# Side-chain swaps in a minibinder for a response regulatory protein

The target is a response regulatory domain-containing protein from Paraburkholderia.

Target sequence: MATRFRAIDGVEIAGEAEESGAALAGIDATGADVVVVDFRLTGGTGLEVLHSLAHSTSPVITIVLTNHSGAGFRQACLAAGAQYFFDKTSEFDLACDTIKRIAHERCARGLNYTGVHHV

Starting binder: SLLEEALEAIAKNGNLYRAVFESPDEEILELAVEVLKAGAKMLILEYLGVSERELDSVLFFFRAFAGDRYNVTPEEVEDENGEKRYRLRFVKRQ

Structure prediction before any mutation:
């Protein structure tokens, strides 16, 4: 999944993590601009990342990707602090388009690249 | 489906639904969200083996979503083998 974001011009993969502590440390250390939270079948790592970022002043943009995209779950993730929410199966192209737009806007401001951290 | 079973149980048992889950994954979070949207007066979720950090994040998630409509209370309980697990109690506010 993270390798598909690498194909986008102006995007670098800042890091990947499967544990919340490593993810949050990596986001901070790399200065990632975007974090993609890919909810997995095991553990609550995505929730811990959302929880921590909601209580921080970090400008990182949070995108949730999930196979469970009912309106209620979408509403709940947005209420928990996600800026974007996409269905992994039917909306993956929209997620990529969003990252492209963020990268394009940063490039127009003279910034070198957009770092994406994948959780 | 689990959602259909949950809604049917609510209809049969008034507004109480109780379930035991191994971990707070997306499927379980989505099910719980839909039960709360359906207007259950009480929902009880029991989680086996979650850490305190995981529990705190689950509480945050549901309080962000439904804290204005539900009082969400964590409880520590013991299973039949004496092992610790957590119960989340959702009680609809009047």
């Amino acid at each position: 999944m993270a390798t598909r974001f690498r194909a986008i011009d102006g995007v670098e993969i800042a890091g990947e993590a499967e544990e919340s502590g490593a993810a949050l440390a990596g986001i901070d250390a790399t200065g990632a601009d975007v974090v993609v939270v890919d909810f997995r079948l095991t553990g609550g790592t995505g929730l811990e990342v959302l929880h921590s970022l909601a209580h921080s002043t970090s400008p990182v943009i949070t995108i949730v990707l999930t196979n469970h995209s009912g309106a209620g779950f979408r509403q709940a993730c947005l209420a928990a602090g996600a800026q974007y929410f996409f269905d992994k199966t039917s909306e993956f192209d929209l997620a990529c388009d969003t990252i492209k737009r963020i990268a394009h806007e940063r490039c127009a401001r003279g910034l070198n690249y957009t770092g994406v951290h994948h959780v | 489906s689990l959602l259909e079973e949950a809604l049917e149980a609510i209809a049969k048992n008034g507004n109480l639904y109780r379930a035991v889950f191994e971990s707070p994954d997306e499927e379980i979070l989505e099910l719980a969200v839909e039960v709360l949207k359906a207007g259950a007066k009480m929902l009880i979720l029991e989680y086996l083996g979650v850490s305190e950090r995981e529990l705190d994040s689950v509480l945050f998630f549901f309080r962000a979503f439904a804290g204005d409509r539900y009082n969400v209370t964590p409880e520590e309980v013991e299973d039949e083998n004496g092992e610790k697990r957590y119960r989340l109690r959702f009680v609809k506010r009047q």

All structures and binding outcomes here come from computed models of the complex, not from measurements.

## Design 1

What do Arg53His and Phe60Met do to the starting binder?

Predicted affinity falls sharply. In binder helix 3, Phe60 lies against target His51, Ala54, His55 and Ala80, whereas the narrower methionine reaches only His51. Binder His53 meets target Glu48, but binder Ser57 loses its hydrogen bond to target His51. The starting binder remains the incumbent, the best design so far.

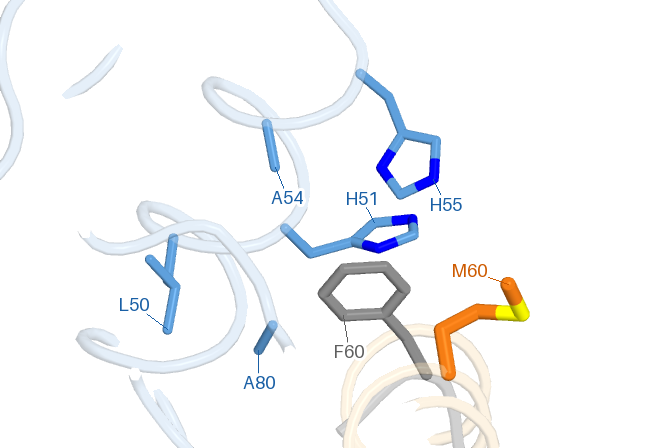
Phe60Met beside target His51, Ala54, His55 and Ala80, with the old side chain gray, the new one orange and target residues blue. Here and below, any dashes link polar atoms that lie close in one sampled model; the text follows the consensus of the predictions, so the two can differ.

## Design 2

How does the incumbent fare with Glu26Asp and Ala64Leu?

Predicted binding is much weaker. In binder helix 2, Glu26 hydrogen-bonds to target Thr66, while Ala64 in helix 3 touches target Ala79. The variant cannot be placed reliably. Aspartate may be too short, or leucine too bulky.

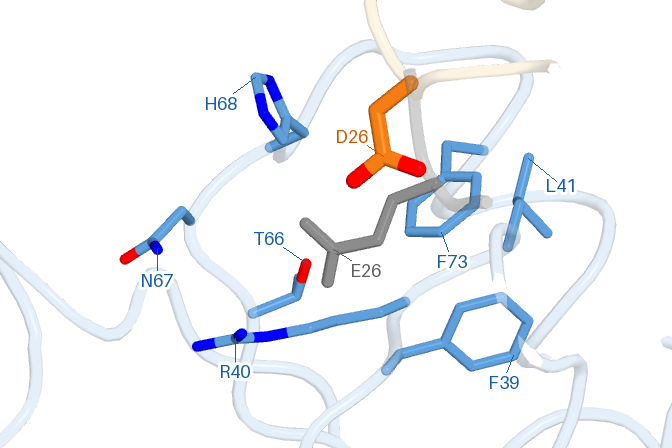
Glu26Asp near target Phe39, Thr66, His68 and Phe73.

## Design 3

What follows from Asp25Trp, Lys37Trp and Phe60Thr?

This design scores far below the incumbent. Bulky tryptophans replace the residues touching target Leu41 and Gly72, and the binder loses its ring beside target His51. The resulting arrangement is uncertain, so contacts cannot identify the cause.

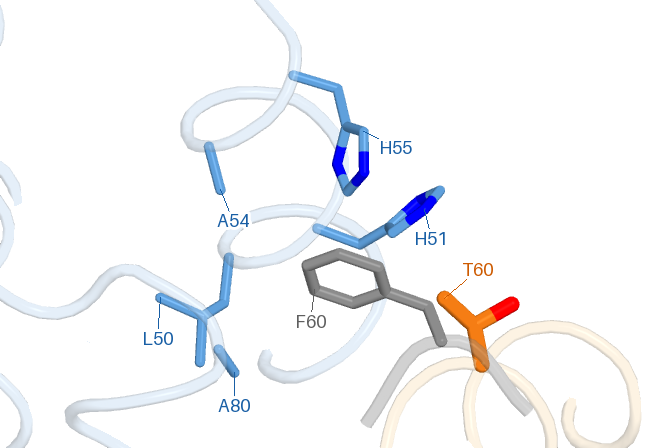
Phe60Thr with target His51, Ala54, His55 and Ala80.

## Design 4

Which way do Glu27Thr and Glu83Arg move the prediction?

Predicted affinity rises, and this design becomes the incumbent, carrying both swaps forward. Binder Glu27 rests against target His68, which threonine only grazes. Binder position 83, on a strand, has no lasting target contact either way. The contacts do not explain the gain.

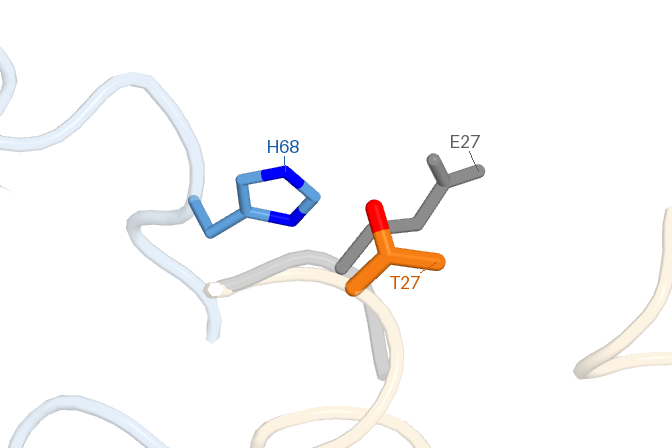
Glu27Thr next to target His68.

## Design 5

How do Glu26Phe and Ser57Lys affect the new incumbent?

They are predicted to diminish binding greatly. Binder Lys57 forms a salt bridge with target Glu48, and binder Phe26 makes a backbone hydrogen bond with target Leu41. However, the original residues' hydrogen bonds to target Thr66 and His51 disappear, and these may be worth more.

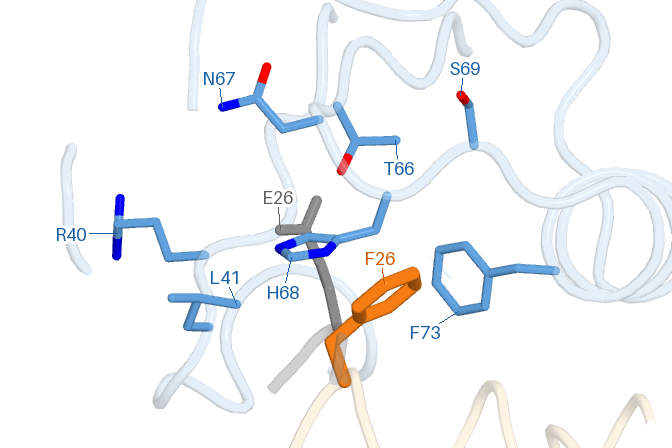
Glu26Phe among target Leu41, Thr66, His68 and Phe73.

## Design 6

What comes of Glu30Asp with Val58Ile?

Predicted affinity decreases. In binder helix 2, Glu30 hydrogen-bonds to the target's His68 and Gly70 backbone. Aspartate, one carbon shorter, seems unable to reach them and keeps only its contact with target Phe73. In helix 3, isoleucine merely brushes target Leu47, which valine sits against.

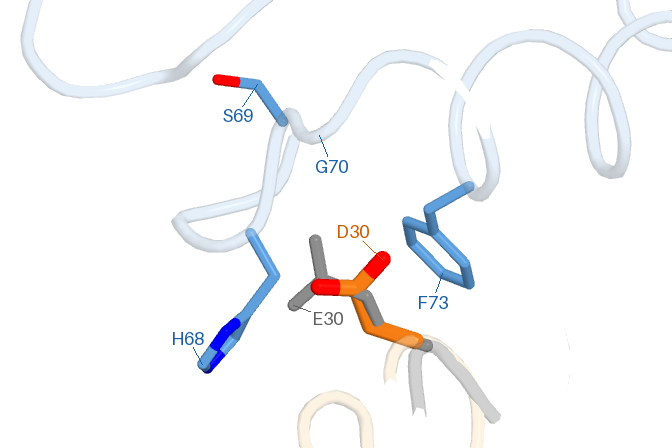
Glu30Asp beside target His68, Ser69, Gly70 and Phe73.

## Design 7

Where do Leu29Tyr, Lys37Leu and Phe61Ile leave the binder?

It scores far below the incumbent. Binder Leu29 and Phe61 ordinarily share a hydrophobic patch around target Leu47 and Phe73, while binder Lys37 touches target Gly72. No dependable model of the variant emerges, but reshaping the hydrophobic pair could spoil its fit.

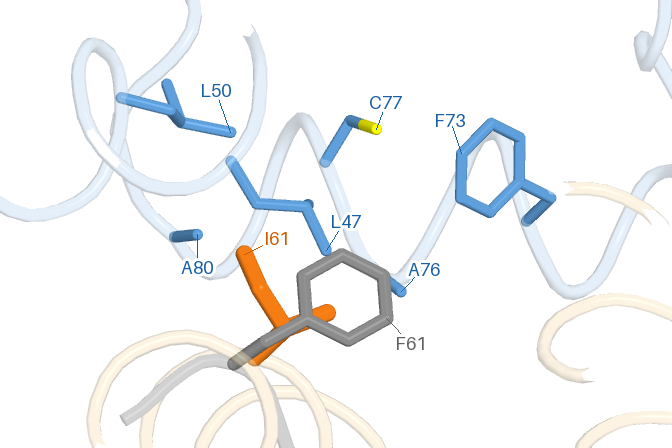
Phe61Ile with target Leu47, Phe73, Ala76, Cys77 and Ala80.

## Design 8

What if Phe61Ile comes with Glu26His and Leu29Ala?

Predicted binding is again far weaker. The swaps shrink both binder side chains covering target Leu47 and Phe73 and remove the glutamate bonded to target Thr66. Any of these could matter, and the binder's placement is unresolved.

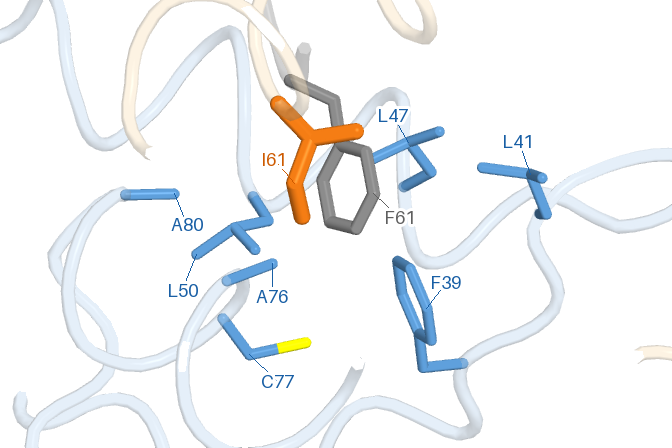
Phe61Ile near target Phe39, Leu47, Ala76 and Cys77.

## Design 9

What is the effect of Leu29Ala plus Lys37Arg?

Predicted affinity falls steeply. From binder helix 2, Leu29 reaches target Phe39, Leu47 and Phe73, whereas alanine touches only target Leu41. Binder Glu26 also loses its bond to target Thr66. Arginine preserves the contact with target Gly72, making lost hydrophobic packing the likelier cause.

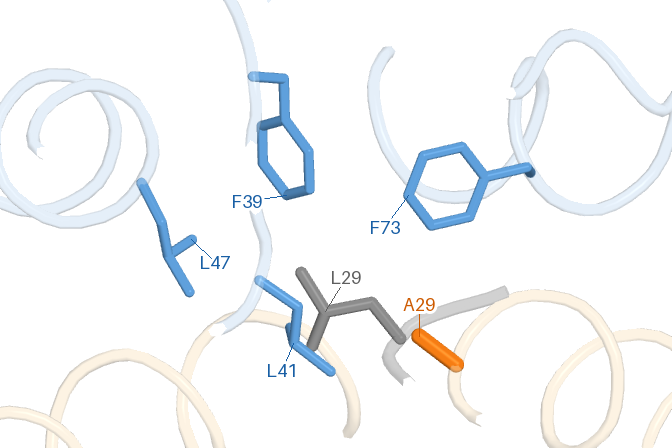
Leu29Ala among target Phe39, Leu41, Leu47 and Phe73.

## Design 10

How do Glu26Asp, Phe60Gln and Phe61Tyr perform together?

The combination is predicted to diminish binding severely. It shortens the acid that reaches target Thr66 and brings polar groups to the largely nonpolar surface around target Ala80. Burying such groups can be costly, though the modelled complex is too uncertain to confirm this.

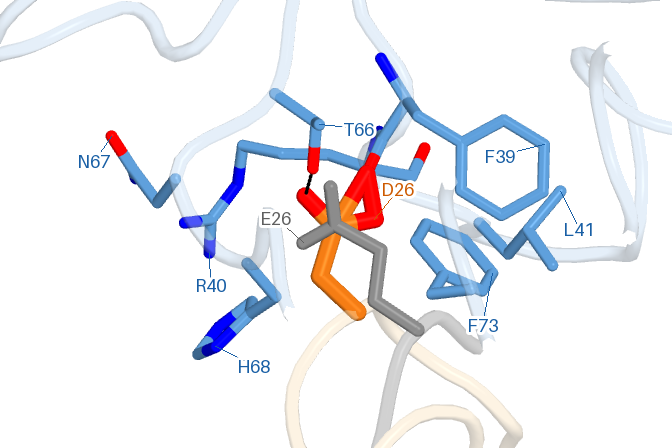
Glu26Asp alongside target Phe39, Thr66 and His68.

## Design 11

What happens with Thr27His and Leu29Val?

Predicted affinity decreases greatly. Binder His27 makes no persistent contact. The shorter binder Val29 keeps target Phe73 but loses Phe39 and Leu47, and the nearby glutamates change hydrogen-bond partners. As with alanine, this suggests that leucine's reach matters.

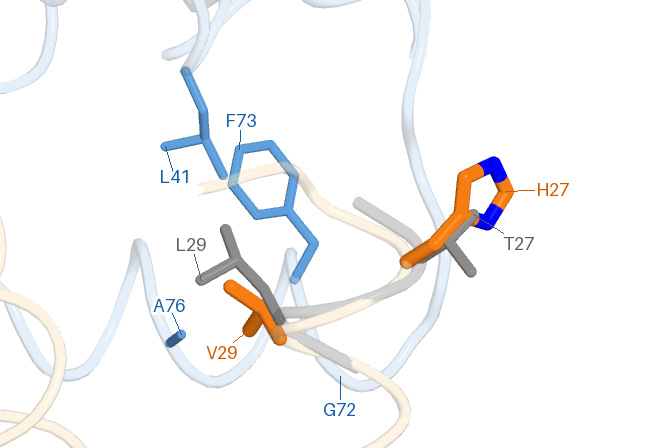
Leu29Val and Thr27His near target Leu41, Gly72, Phe73 and Ala76, with the old binder overlaid on the new pose.

## Design 12

How does pairing Glu30Asp with Phe61Tyr turn out?

The pair scores far below the incumbent. The binder adopts a different pose, in which its Asp30 has no stable partner. Binder Phe61 nestles among target Leu47, Phe73, Ala76, Cys77 and Ala80, but tyrosine lies against target His68 and Phe73. Its hydroxyl may suit the original hydrophobic pocket poorly.

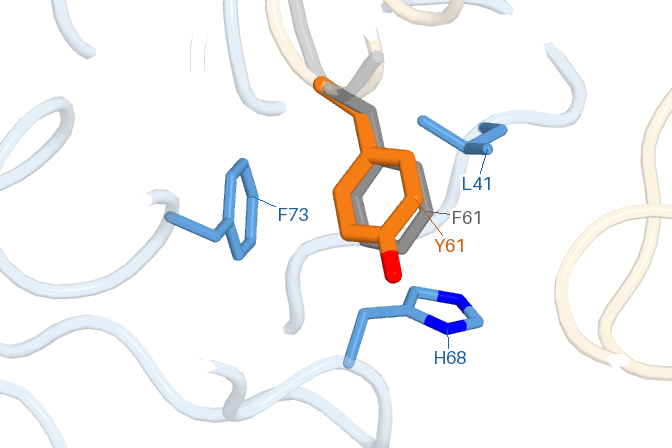
Phe61Tyr near target Leu41, His68 and Phe73, with the old binder superimposed on the new pose.

## Design 13

What do Ser23Gly and Phe60Leu bring?

Predicted binding weakens considerably. Glycine gives up the binder loop's faint contact with target Gly43 and Gly44. Leucine, like methionine, retains only target His51, and binder Ser57 loses its hold on that histidine. An aliphatic chain apparently cannot cover the same surface as the flat ring.

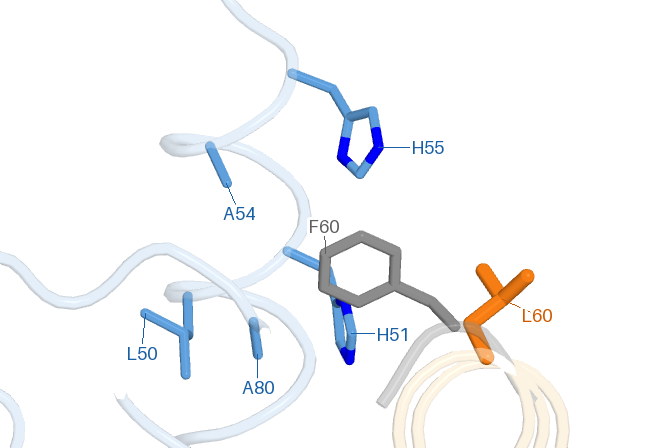
Phe60Leu beside target His51, Ala54, His55 and Ala80.

## Design 14

How does the binder respond to Glu30Phe and Glu54Pro?

Its predicted affinity falls a long way. Phenylalanine cannot reproduce glutamate's hydrogen bonds to target His68 and Gly70. Proline removes a negative charge near target Glu48 but may distort binder helix 3. Without a trustworthy structure, both explanations are tentative.

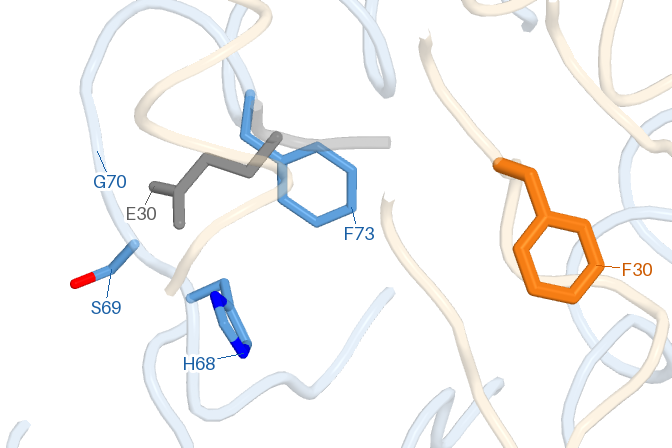
Glu30Phe near target His68, Gly70 and Phe73, with the variant overlaid on the earlier design's pose.

## Design 15

What results from Ser23His, Pro24Asp and Phe60Ser?

Predicted binding is much weaker. In the binder loop, His23 finds no steady partner, and Asp24 loses proline's contacts with target Gly44 and Leu47. Binder Ser60 hydrogen-bonds to target His51 in place of binder Ser57, which probably cannot repay the lost packing.

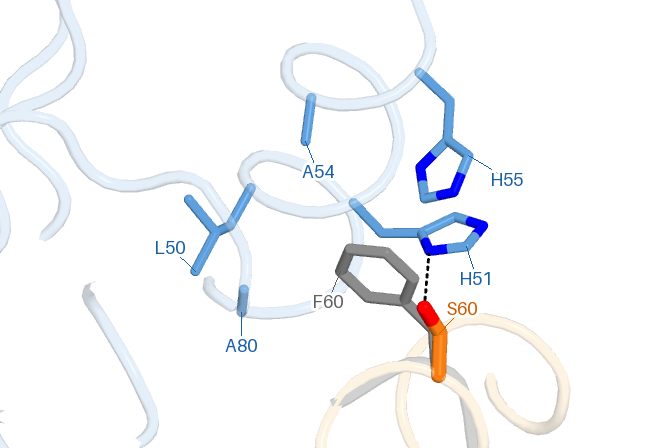
Phe60Ser with target His51, Ala54, His55 and Ala80.

## Design 16

Where do Leu7Lys, Val33Ala and Glu54Leu take the design?

They are predicted to boost binding, and all three pass into the new incumbent. Binder Glu54 sits near the similarly charged target Glu48, whereas leucine fits against target Gly44 and Glu48, plausibly trading repulsion for packing. Binder Ala33 touches target Phe73 as well as Gly72, perhaps letting helix 2 settle closer. Binder Ser23 and Glu30 gain hydrogen bonds to the target backbone, while position 7 in helix 1 stays out of the interface. No swap can be credited alone.

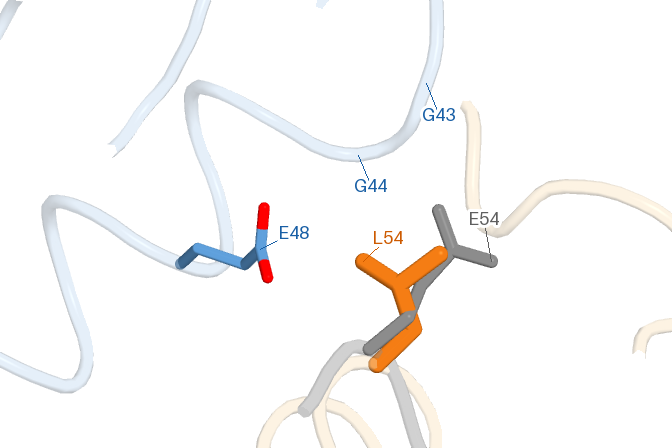
Glu54Leu beside target Gly43, Gly44 and Glu48.

## Design 17

What do Glu34Asp and Phe60Val do to this incumbent?

Predicted affinity decreases sharply. In binder helix 2, Glu34 hydrogen-bonds to the backbone of target Ala71, Gly72 and Phe73, at the start of a helix, where negative charge is generally favorable. Aspartate loses the Ala71 bond and the packing against target Gly70 and Gly72. Valine keeps only target His51 among the ring's partners.

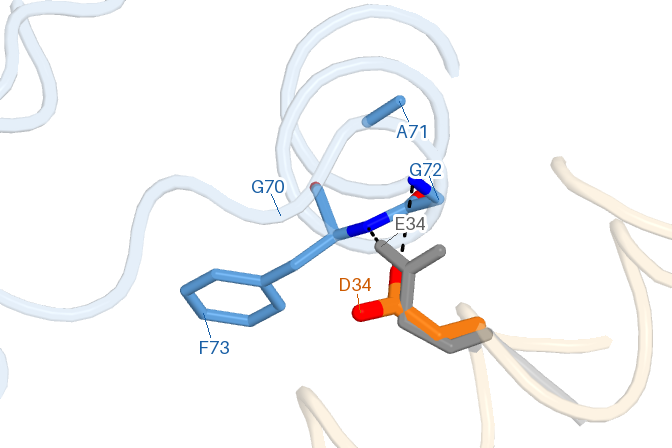
Glu34Asp near target Gly70, Ala71, Gly72 and Phe73.

## What this target wants

Design 16 is the best overall and scores far above the starting binder. It carries Leu7Lys, Glu27Thr, Val33Ala, Glu54Leu and Glu83Arg.

Final binder: SLLEEAKEAIAKNGNLYRAVFESPDETILELAAEVLKAGAKMLILEYLGVSERLLDSVLFFFRAFAGDRYNVTPEEVEDENGRKRYRLRFVKRQ

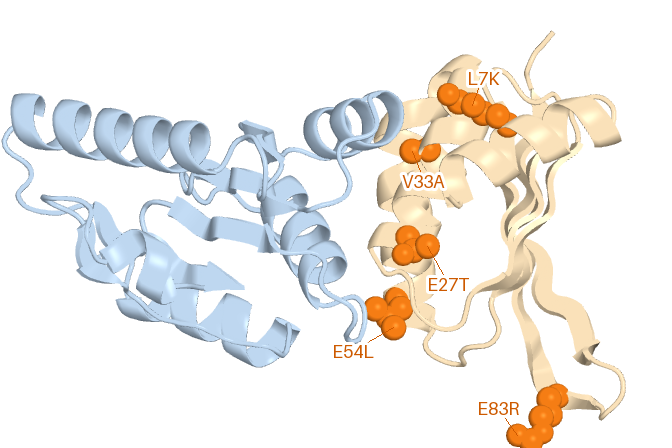
The final complex, with the target pale blue, the binder pale orange and side chains that differ from the start as orange spheres.

The predictions favor a hydrophobic center built from binder Leu29, Phe60 and Phe61. The leucine and Phe61 cover the patch around target Leu47 and Phe73, while binder Phe60 spans target His51, Ala54, His55 and Ala80.

Around that center, they favor glutamates at binder positions 26, 30 and 34, long enough to hydrogen-bond to target Thr66, His68 and the backbone from Ser69 to Phe73. Binder Ser57 supplies a small polar partner for target His51. A small residue at binder position 33 and a nonpolar leucine at 54 also appear suitable.

Because the swaps come in groups, these preferences are inferences. The predictions argue against shortening those glutamates, replacing either central phenylalanine, trimming binder Leu29 or leaving a negative charge beside target Glu48.